# Mutations in a minibinder against a VOC family protein

The target is a VOC family protein from Rhodanobacteraceae.

Target sequence: MNLLPYLYFNGRCEEALSFYASCLGGGVSVLELHRFAGSPMAKEAPADWSQKIMHASLGTEGRPLLLASDGMANAPSEPPRGFSLAYGASSAEEADRVFAALAEGGNIQMAIGETFFAARFGMLTDRYGVAWMVNCDR

Starting binder sequence: GEIKSLLAMVKSKGPTPDELRAFFKHMVKTQKENGNNAMLAAMLSDLKEEDYDLYEFTKEQIAA

Structure prediction before any mutation:
Amino acid sequence: MNLLPYLYFNGRCEEALSFYASCLGGGVSVLELHRFAGSPMAKEAPADWSQKIMHASLGTEGRPLLLASDGMANAPSEPPRGFSLAYGASSAEEADRVFAALAEGGNIQMAIGETFFAARFGMLTDRYGVAWMVNCDR
Amino acid sequence: GEIKSLLAMVKSKGPTPDELRAFFKHMVKTQKENGNNAMLAAMLSDLKEEDYDLYEFTKEQIAA
Repeated sequence: MNLLPYLYFNGRCEEALSFYASCLGGGVSVLELHRFAGSPMAKEAPADWSQKIMHASLGTEGRPLLLASDGMANAPSEPPRGFSLAYGASSAEEADRVFAALAEGGNIQMAIGETFFAARFGMLTDRYGVAWMVNCDR
Repeated sequence: GEIKSLLAMVKSKGPTPDELRAFFKHMVKTQKENGNNAMLAAMLSDLKEEDYDLYEFTKEQIAA
């Protein structure tokens, strides 16, 4: 059994997943990537949506960690609210690196640093509007 | 709003009053450095409803 977040990027999915793979490192890559072109949904997508992502997955060693798509062309322009992705780093150095990378082009709500409950904790919204918490346990 | 949810998450970790205050002091520093006055105002508004002692402390940090 597994449970995974499914995110919608409204035309920027391929760009976003490439960005996340670069930020996270550690063998994280796009595992699956399917476009609207050549799919059963091709007739229902506008011509400028044909190369957009109908479905994709991001993960490591064949294990998916995040699912995503661009949705249909008339989908809402803003990402869903009320959630954050929580990234658990294995070391303070990894937490600092990943936080800095994700924060590029985004906004920092709480600068990464030590807290009473973690060796590292930080909060940011990335350039795609996705909220993150990055932590490293003591 | 978002500050109410953050406060609940932090409190679930079982902080002492000093630890709770230190957490919000750090957040104030971050938002002041960013020039994010809207977030500072949202912090005060939500904290006033949820935790008046923390609200007073946070207001002092913003003014400092």

Every structure and binding outcome described here comes from prediction, not measurement.

(1) Once K13→W + Q31→D is introduced, the binder is predicted to bind more weakly. In the starting design, its K13 lies against target F116 and F117, and its Q31 hydrogen-bonds to the backbone of target Q109. The variant cannot be placed reliably on the target, and neither mutation can be blamed alone. The starting design is kept.

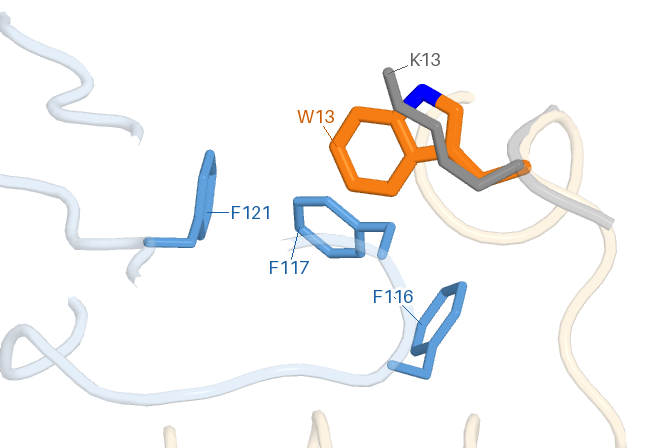
K13→W near target F116, F117 and F121, with the old side chain in gray, the new one in orange and target residues in blue. Each close-up shows one of several predicted models, with close polar atoms joined by dashes; the text goes by what most predictions agree on, which may be fewer bonds.

(2) The H26→R variant is judged, by prediction, to bind better than the starting design. On the binder's second helix, histidine contacts target M110 and A111 and hydrogen-bonds to the A111 backbone. Arginine rests against target M110 and G113 and bonds to the backbones of A111, G113, E114 and F121. Its long reach and guanidinium donors probably suit the backbone carbonyls here. R26 is carried forward.

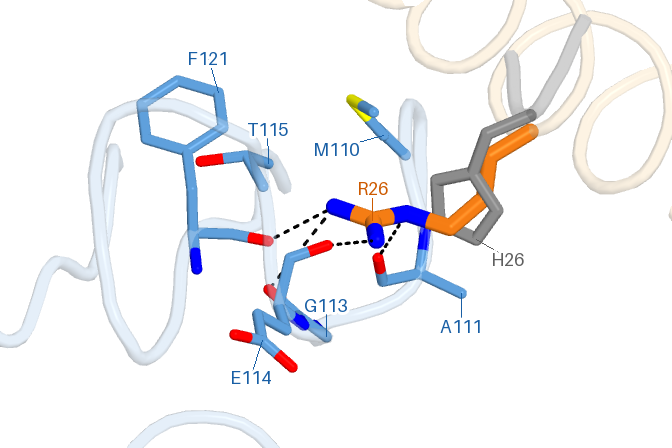
H26→R among target M110, A111, G113, E114 and F121.

(3) Prediction marks E19→F + Q31→L as probably a worse binder than the best design so far. Phenylalanine retains the contact with target F116. Leucine still touches target Q109, as binder M39 now does, but cannot make glutamine's hydrogen bond to its backbone. That loss may explain the result, although the mutations are not tested separately. Both are dropped.

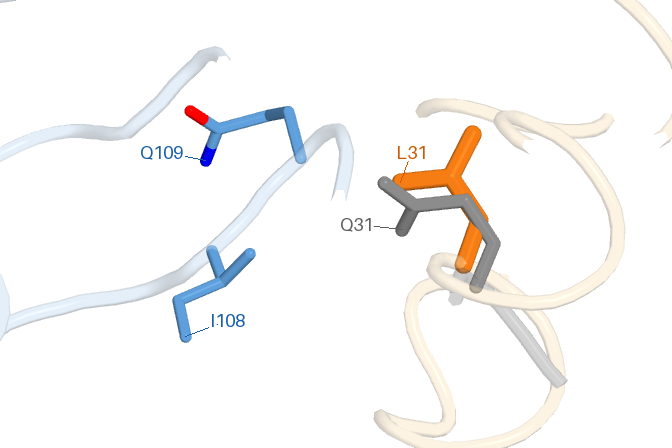
Q31→L beside target I108 and Q109.

(4) With K13→H in the first helix, modelled binding becomes weaker. Histidine meets target F116 and F117 just as lysine does, so the contacts do not explain the difference. Lysine's flexible chain may simply lie better along the two rings, and it stays.

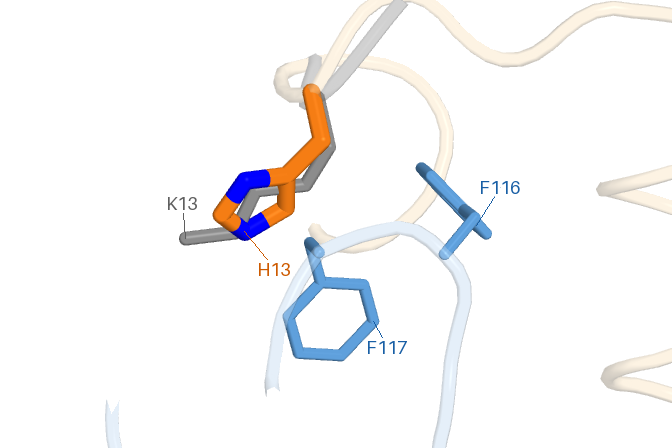
K13→H beside target F116 and F117.

(5) Set against the best design so far, the F23→Y variant has far worse predicted binding. Binder F23, on the second helix, sits among target M110, T115, F117 and F121. No reliable bound arrangement emerges with tyrosine, perhaps because this largely nonpolar site cannot accommodate the added hydroxyl. F23 is retained.

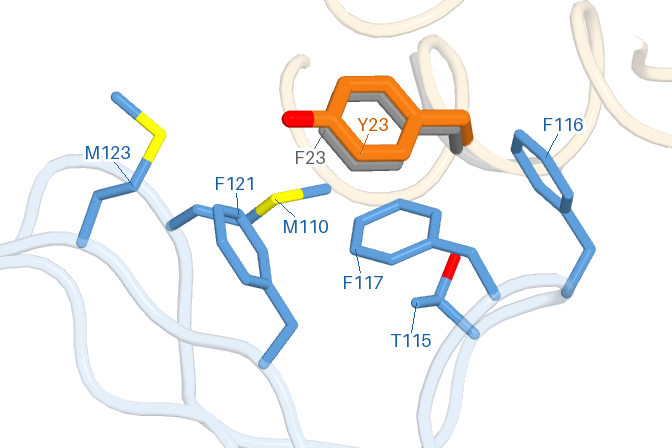
F23→Y among target M110, T115, F117 and F121.

(6) The computed verdict on P15→V + E19→A is a much worse binder. Binder P15, in the loop after the first helix, and E19, on the second, both contact target F116. The variant's placement is uncertain; losing proline's rigidity or shortening residue 19 could each loosen the fit around that ring. Neither mutation is kept.

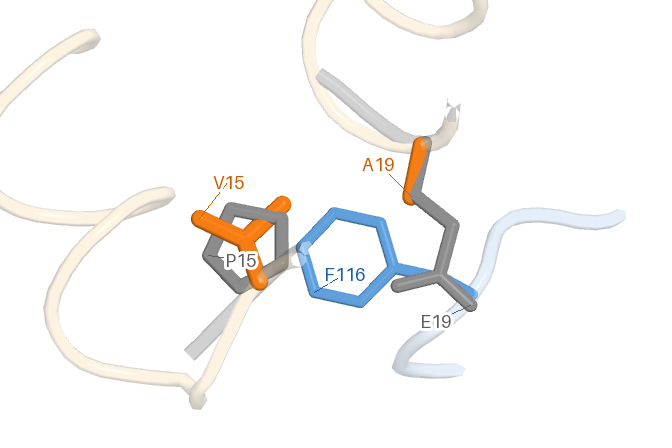
P15→V + E19→A around target F116.

(7) Introducing M9→P + R26→F makes predicted binding far weaker. Binder M9 only grazes target F121, whereas R26 hydrogen-bonds extensively to the target backbone. No dependable complex is obtained. Proline may distort the first helix, and a phenylalanine side chain cannot make arginine's bonds, but their effects cannot be separated. The pair is discarded.

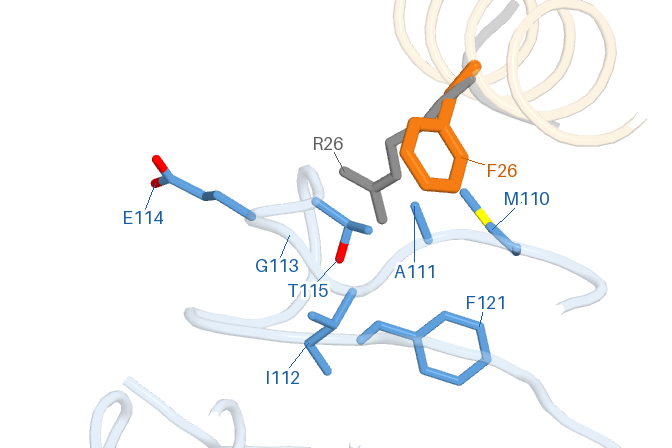
R26→F near target M110, A111, G113 and E114, with the variant laid onto the earlier design's pose.

(8) The R26→E variant is compared with the best design so far, and its modelled binding is judged worse. Glutamate keeps only the contact with target M110. A carboxylate cannot donate hydrogen bonds to backbone carbonyls, which plausibly accounts for the lost bonds and the decline. Arginine remains.

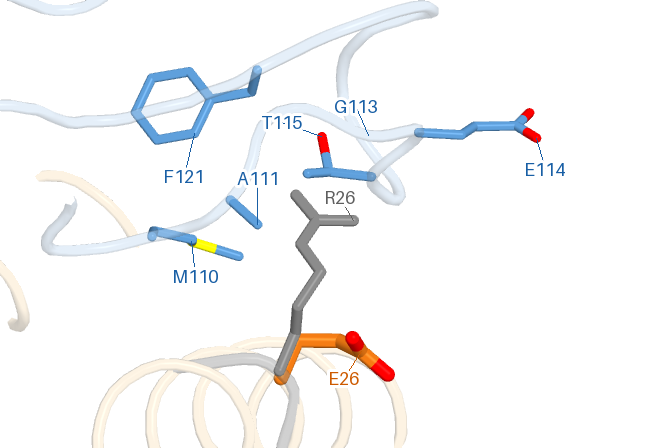
R26→E among target M110, A111, G113, E114 and F121.

(9) T30→L + N34→L is expected to give a far worse binder. Binder L30 contacts target I108, M110 and A111 but lacks threonine's hydrogen bond to the A111 backbone. Binder L34 merely brushes target I108, losing asparagine's bond to its backbone, and binder R26 also loses its bond to target G113. Together these changes suggest that nonpolar contact is a poor substitute for polar pairing along this part of the second helix. Neither leucine is adopted.

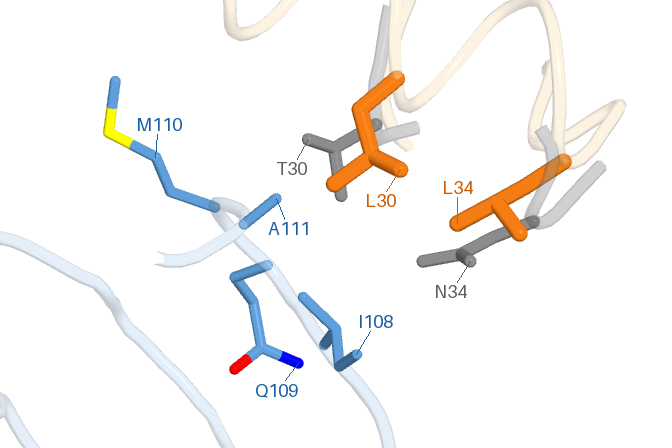
T30→L + N34→L along target I108, Q109, M110 and A111.

(10) Once E19→D + M27→I is introduced, the binder is predicted to bind far more tightly. Aspartate preserves the contact with target F116. Further along the second helix, methionine only skims target Q109 and M110, whereas isoleucine settles against M110. Binder Q31 also gains a hydrogen bond to the backbone of target I108. A closer fit against this strand is a plausible cause, but neither mutation can be credited alone. Both are carried forward with R26.

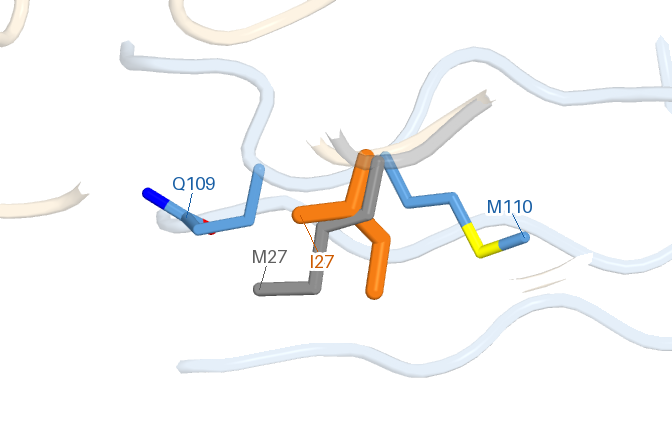
M27→I beside target Q109 and M110.

(11) Against this new best design so far, the F23→W variant is judged far worse in predicted binding. Tryptophan reaches the same target residues, M110, T115, F117 and F121, but binder M9 loses its contact with target F121. The larger ring may disturb the neighbouring packing, and phenylalanine stays.

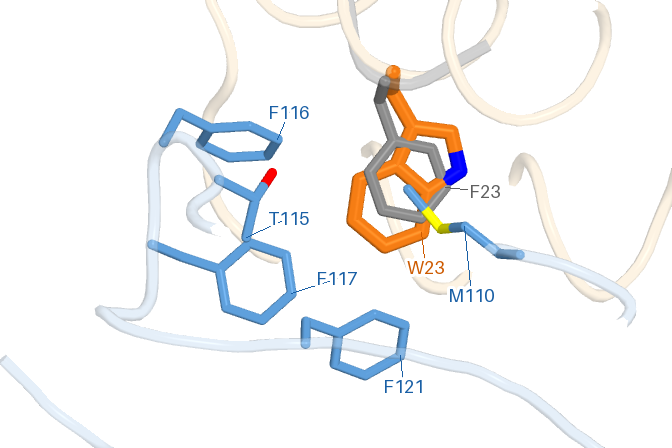
F23→W among target M110, T115, F117 and F121.

(12) Prediction labels D19→I + N34→I a much worse binder. Binder D19 contacts target F116, and binder N34 hydrogen-bonds to the backbone of target I108. Isoleucine's side chain cannot supply that bond, but without a trustworthy model of the complex the cause remains open. The pair is dropped.

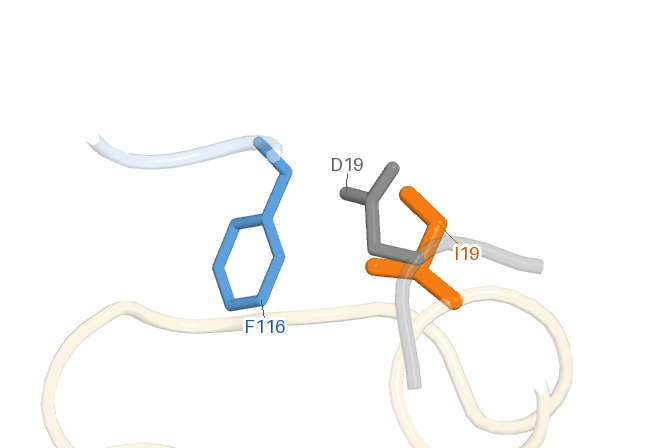
D19→I beside target F116.

(13) When R26→H restores the starting residue, computed binding becomes far weaker. Histidine keeps the contact with target M110 and the bond to the A111 backbone, but loses the bonds to G113, E114 and F121. This supports the inference that arginine's wider network matters, even with binder D19 and I27 present. R26 is retained.

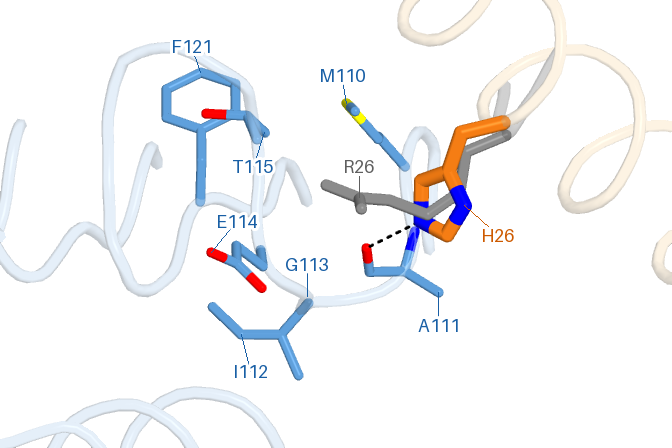
R26→H among target M110, A111, G113, E114 and F121.

(14) The R26→H + Y52→P variant is predicted to bind far worse than the best design so far. Histidine again keeps only its contact with target M110 and its bond to A111, and binder M9 loses contact with target F121. Binder position 52, in the fourth helix, makes no consistent target contact with either residue. Proline might disrupt that helix, but histidine alone already produces a large predicted loss. Neither is kept.

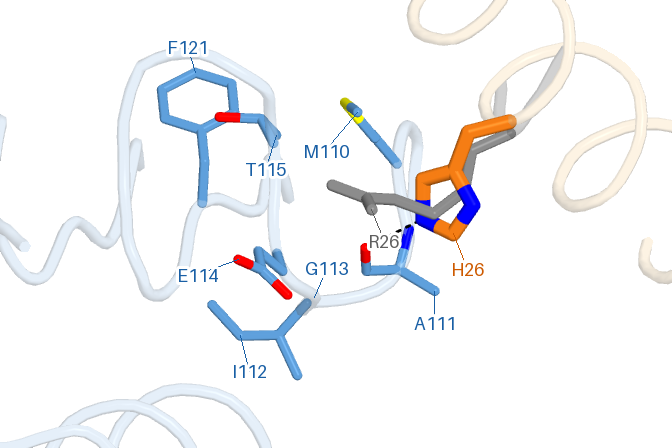
R26→H near target M110, A111, G113 and F121.

(15) The computed assessment of G14→P + R26→Q is a far worse binder. In the binder's loop, proline has only marginal contact with target F116, as glycine does. Glutamine touches target M110 but makes none of arginine's backbone bonds, perhaps because it is too short. A contribution from proline cannot be excluded, and both are discarded.

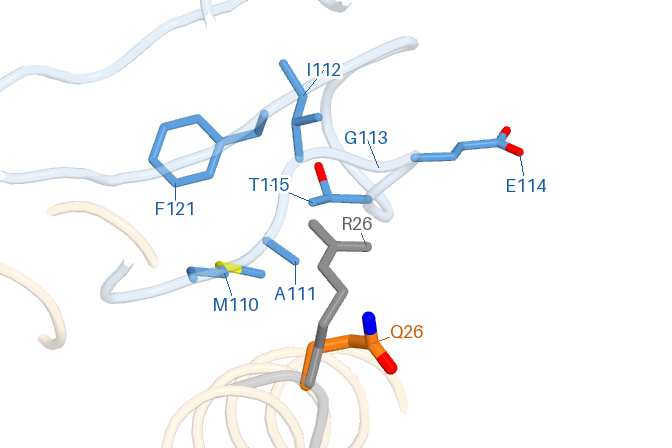
R26→Q among target M110, A111, G113, E114 and F121.

(16) With K13→P + R26→K introduced, the binder is expected to bind far more weakly. The mutations replace side chains that engage target F116 and F117 and the backbone around target G113, and the variant has no well-defined placement. Proline may strain the first helix, while lysine keeps arginine's charge without its spread of donors. Either could be responsible, and neither is adopted.

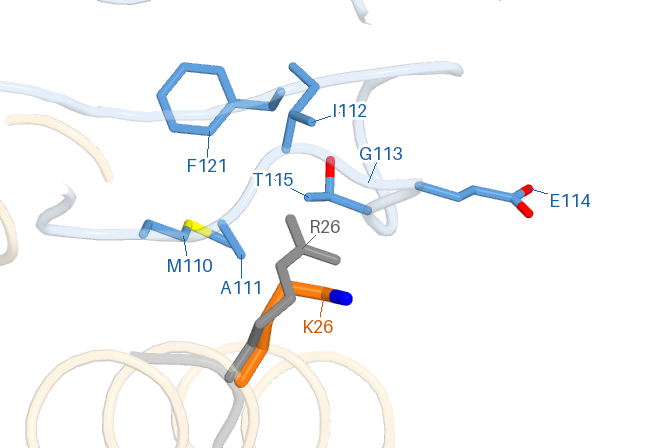
R26→K among target M110, A111, G113, E114 and F121.

(17) Compared with the best design so far, the F23→W + N34→M variant has far worse modelled binding. Tryptophan retains phenylalanine's target neighbours, while methionine scarcely reaches target I108 and loses asparagine's bond to its backbone. Since F23→W alone causes a large predicted loss, the cost of methionine is unknown. The pair is set aside.

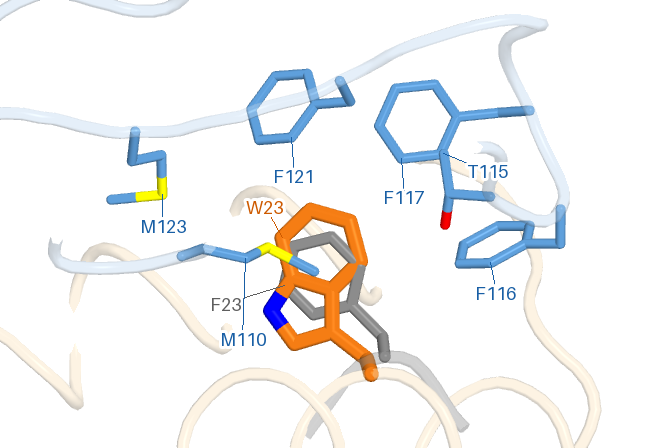
F23→W among target M110, T115, F117, F121 and M123.

(18) R26→M is marked by prediction as a much worse binder. Methionine preserves the contact with target M110 but loses that with G113 and all of arginine's backbone hydrogen bonds. A long, flexible side chain therefore seems insufficient without donors at its tip, and arginine is kept.

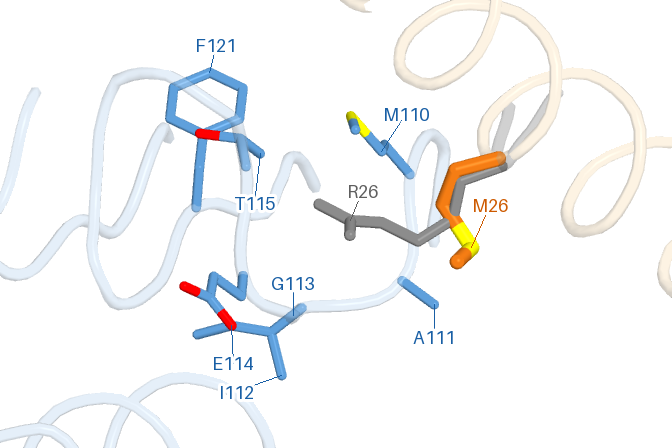
R26→M among target M110, A111, G113, E114 and F121.

The best design overall is variant 10, which carries E19→D + H26→R + M27→I. It is predicted to bind far better than the starting design, and its interface is modelled with confidence.

Final binder sequence: GEIKSLLAMVKSKGPTPDDLRAFFKRIVKTQKENGNNAMLAAMLSDLKEEDYDLYEFTKEQIAA

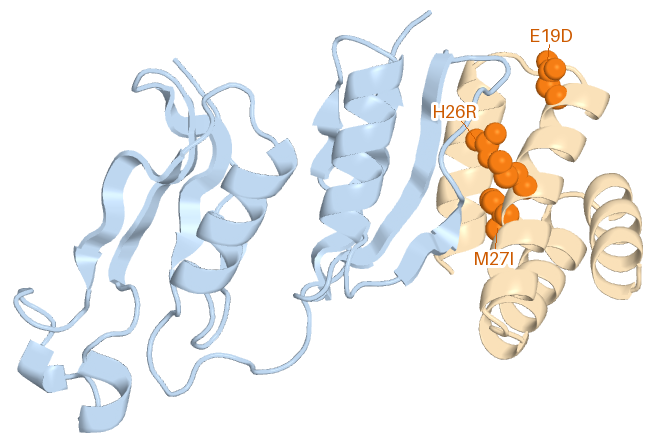
The final complex, with the target in pale blue, the binder in pale orange and the side chains of binder D19, R26 and I27 as orange spheres.

The predictions favor a binder that covers the target's nonpolar side chains while hydrogen-bonding to the adjacent backbone. Binder F23 fits among target M110, T115, F117 and F121, with nonpolar I27, M9 and L6 meeting target M110, F121 and M123, respectively. Binder V10, K13, P15 and D19 surround target F116. Lysine is preferred to histidine at position 13, whereas D19 and I27 are supported only as a pair, and L6 and V10 are untested.

The clearest polar preference is for arginine at binder position 26, bonding to the backbone of target A111, G113, E114 and F121. Binder T30, Q31 and N34 extend this pairing across target A111, Q109 and I108, although the case for them rests on combined mutations. Prolines introduced into the binder appear only in unfavorable pairs, so their own cost is unresolved. The predictions favor keeping hydrogen-bond donors at positions 30, 31 and 34, and avoiding both a ring larger than phenylalanine at 23 and the replacement of arginine at 26.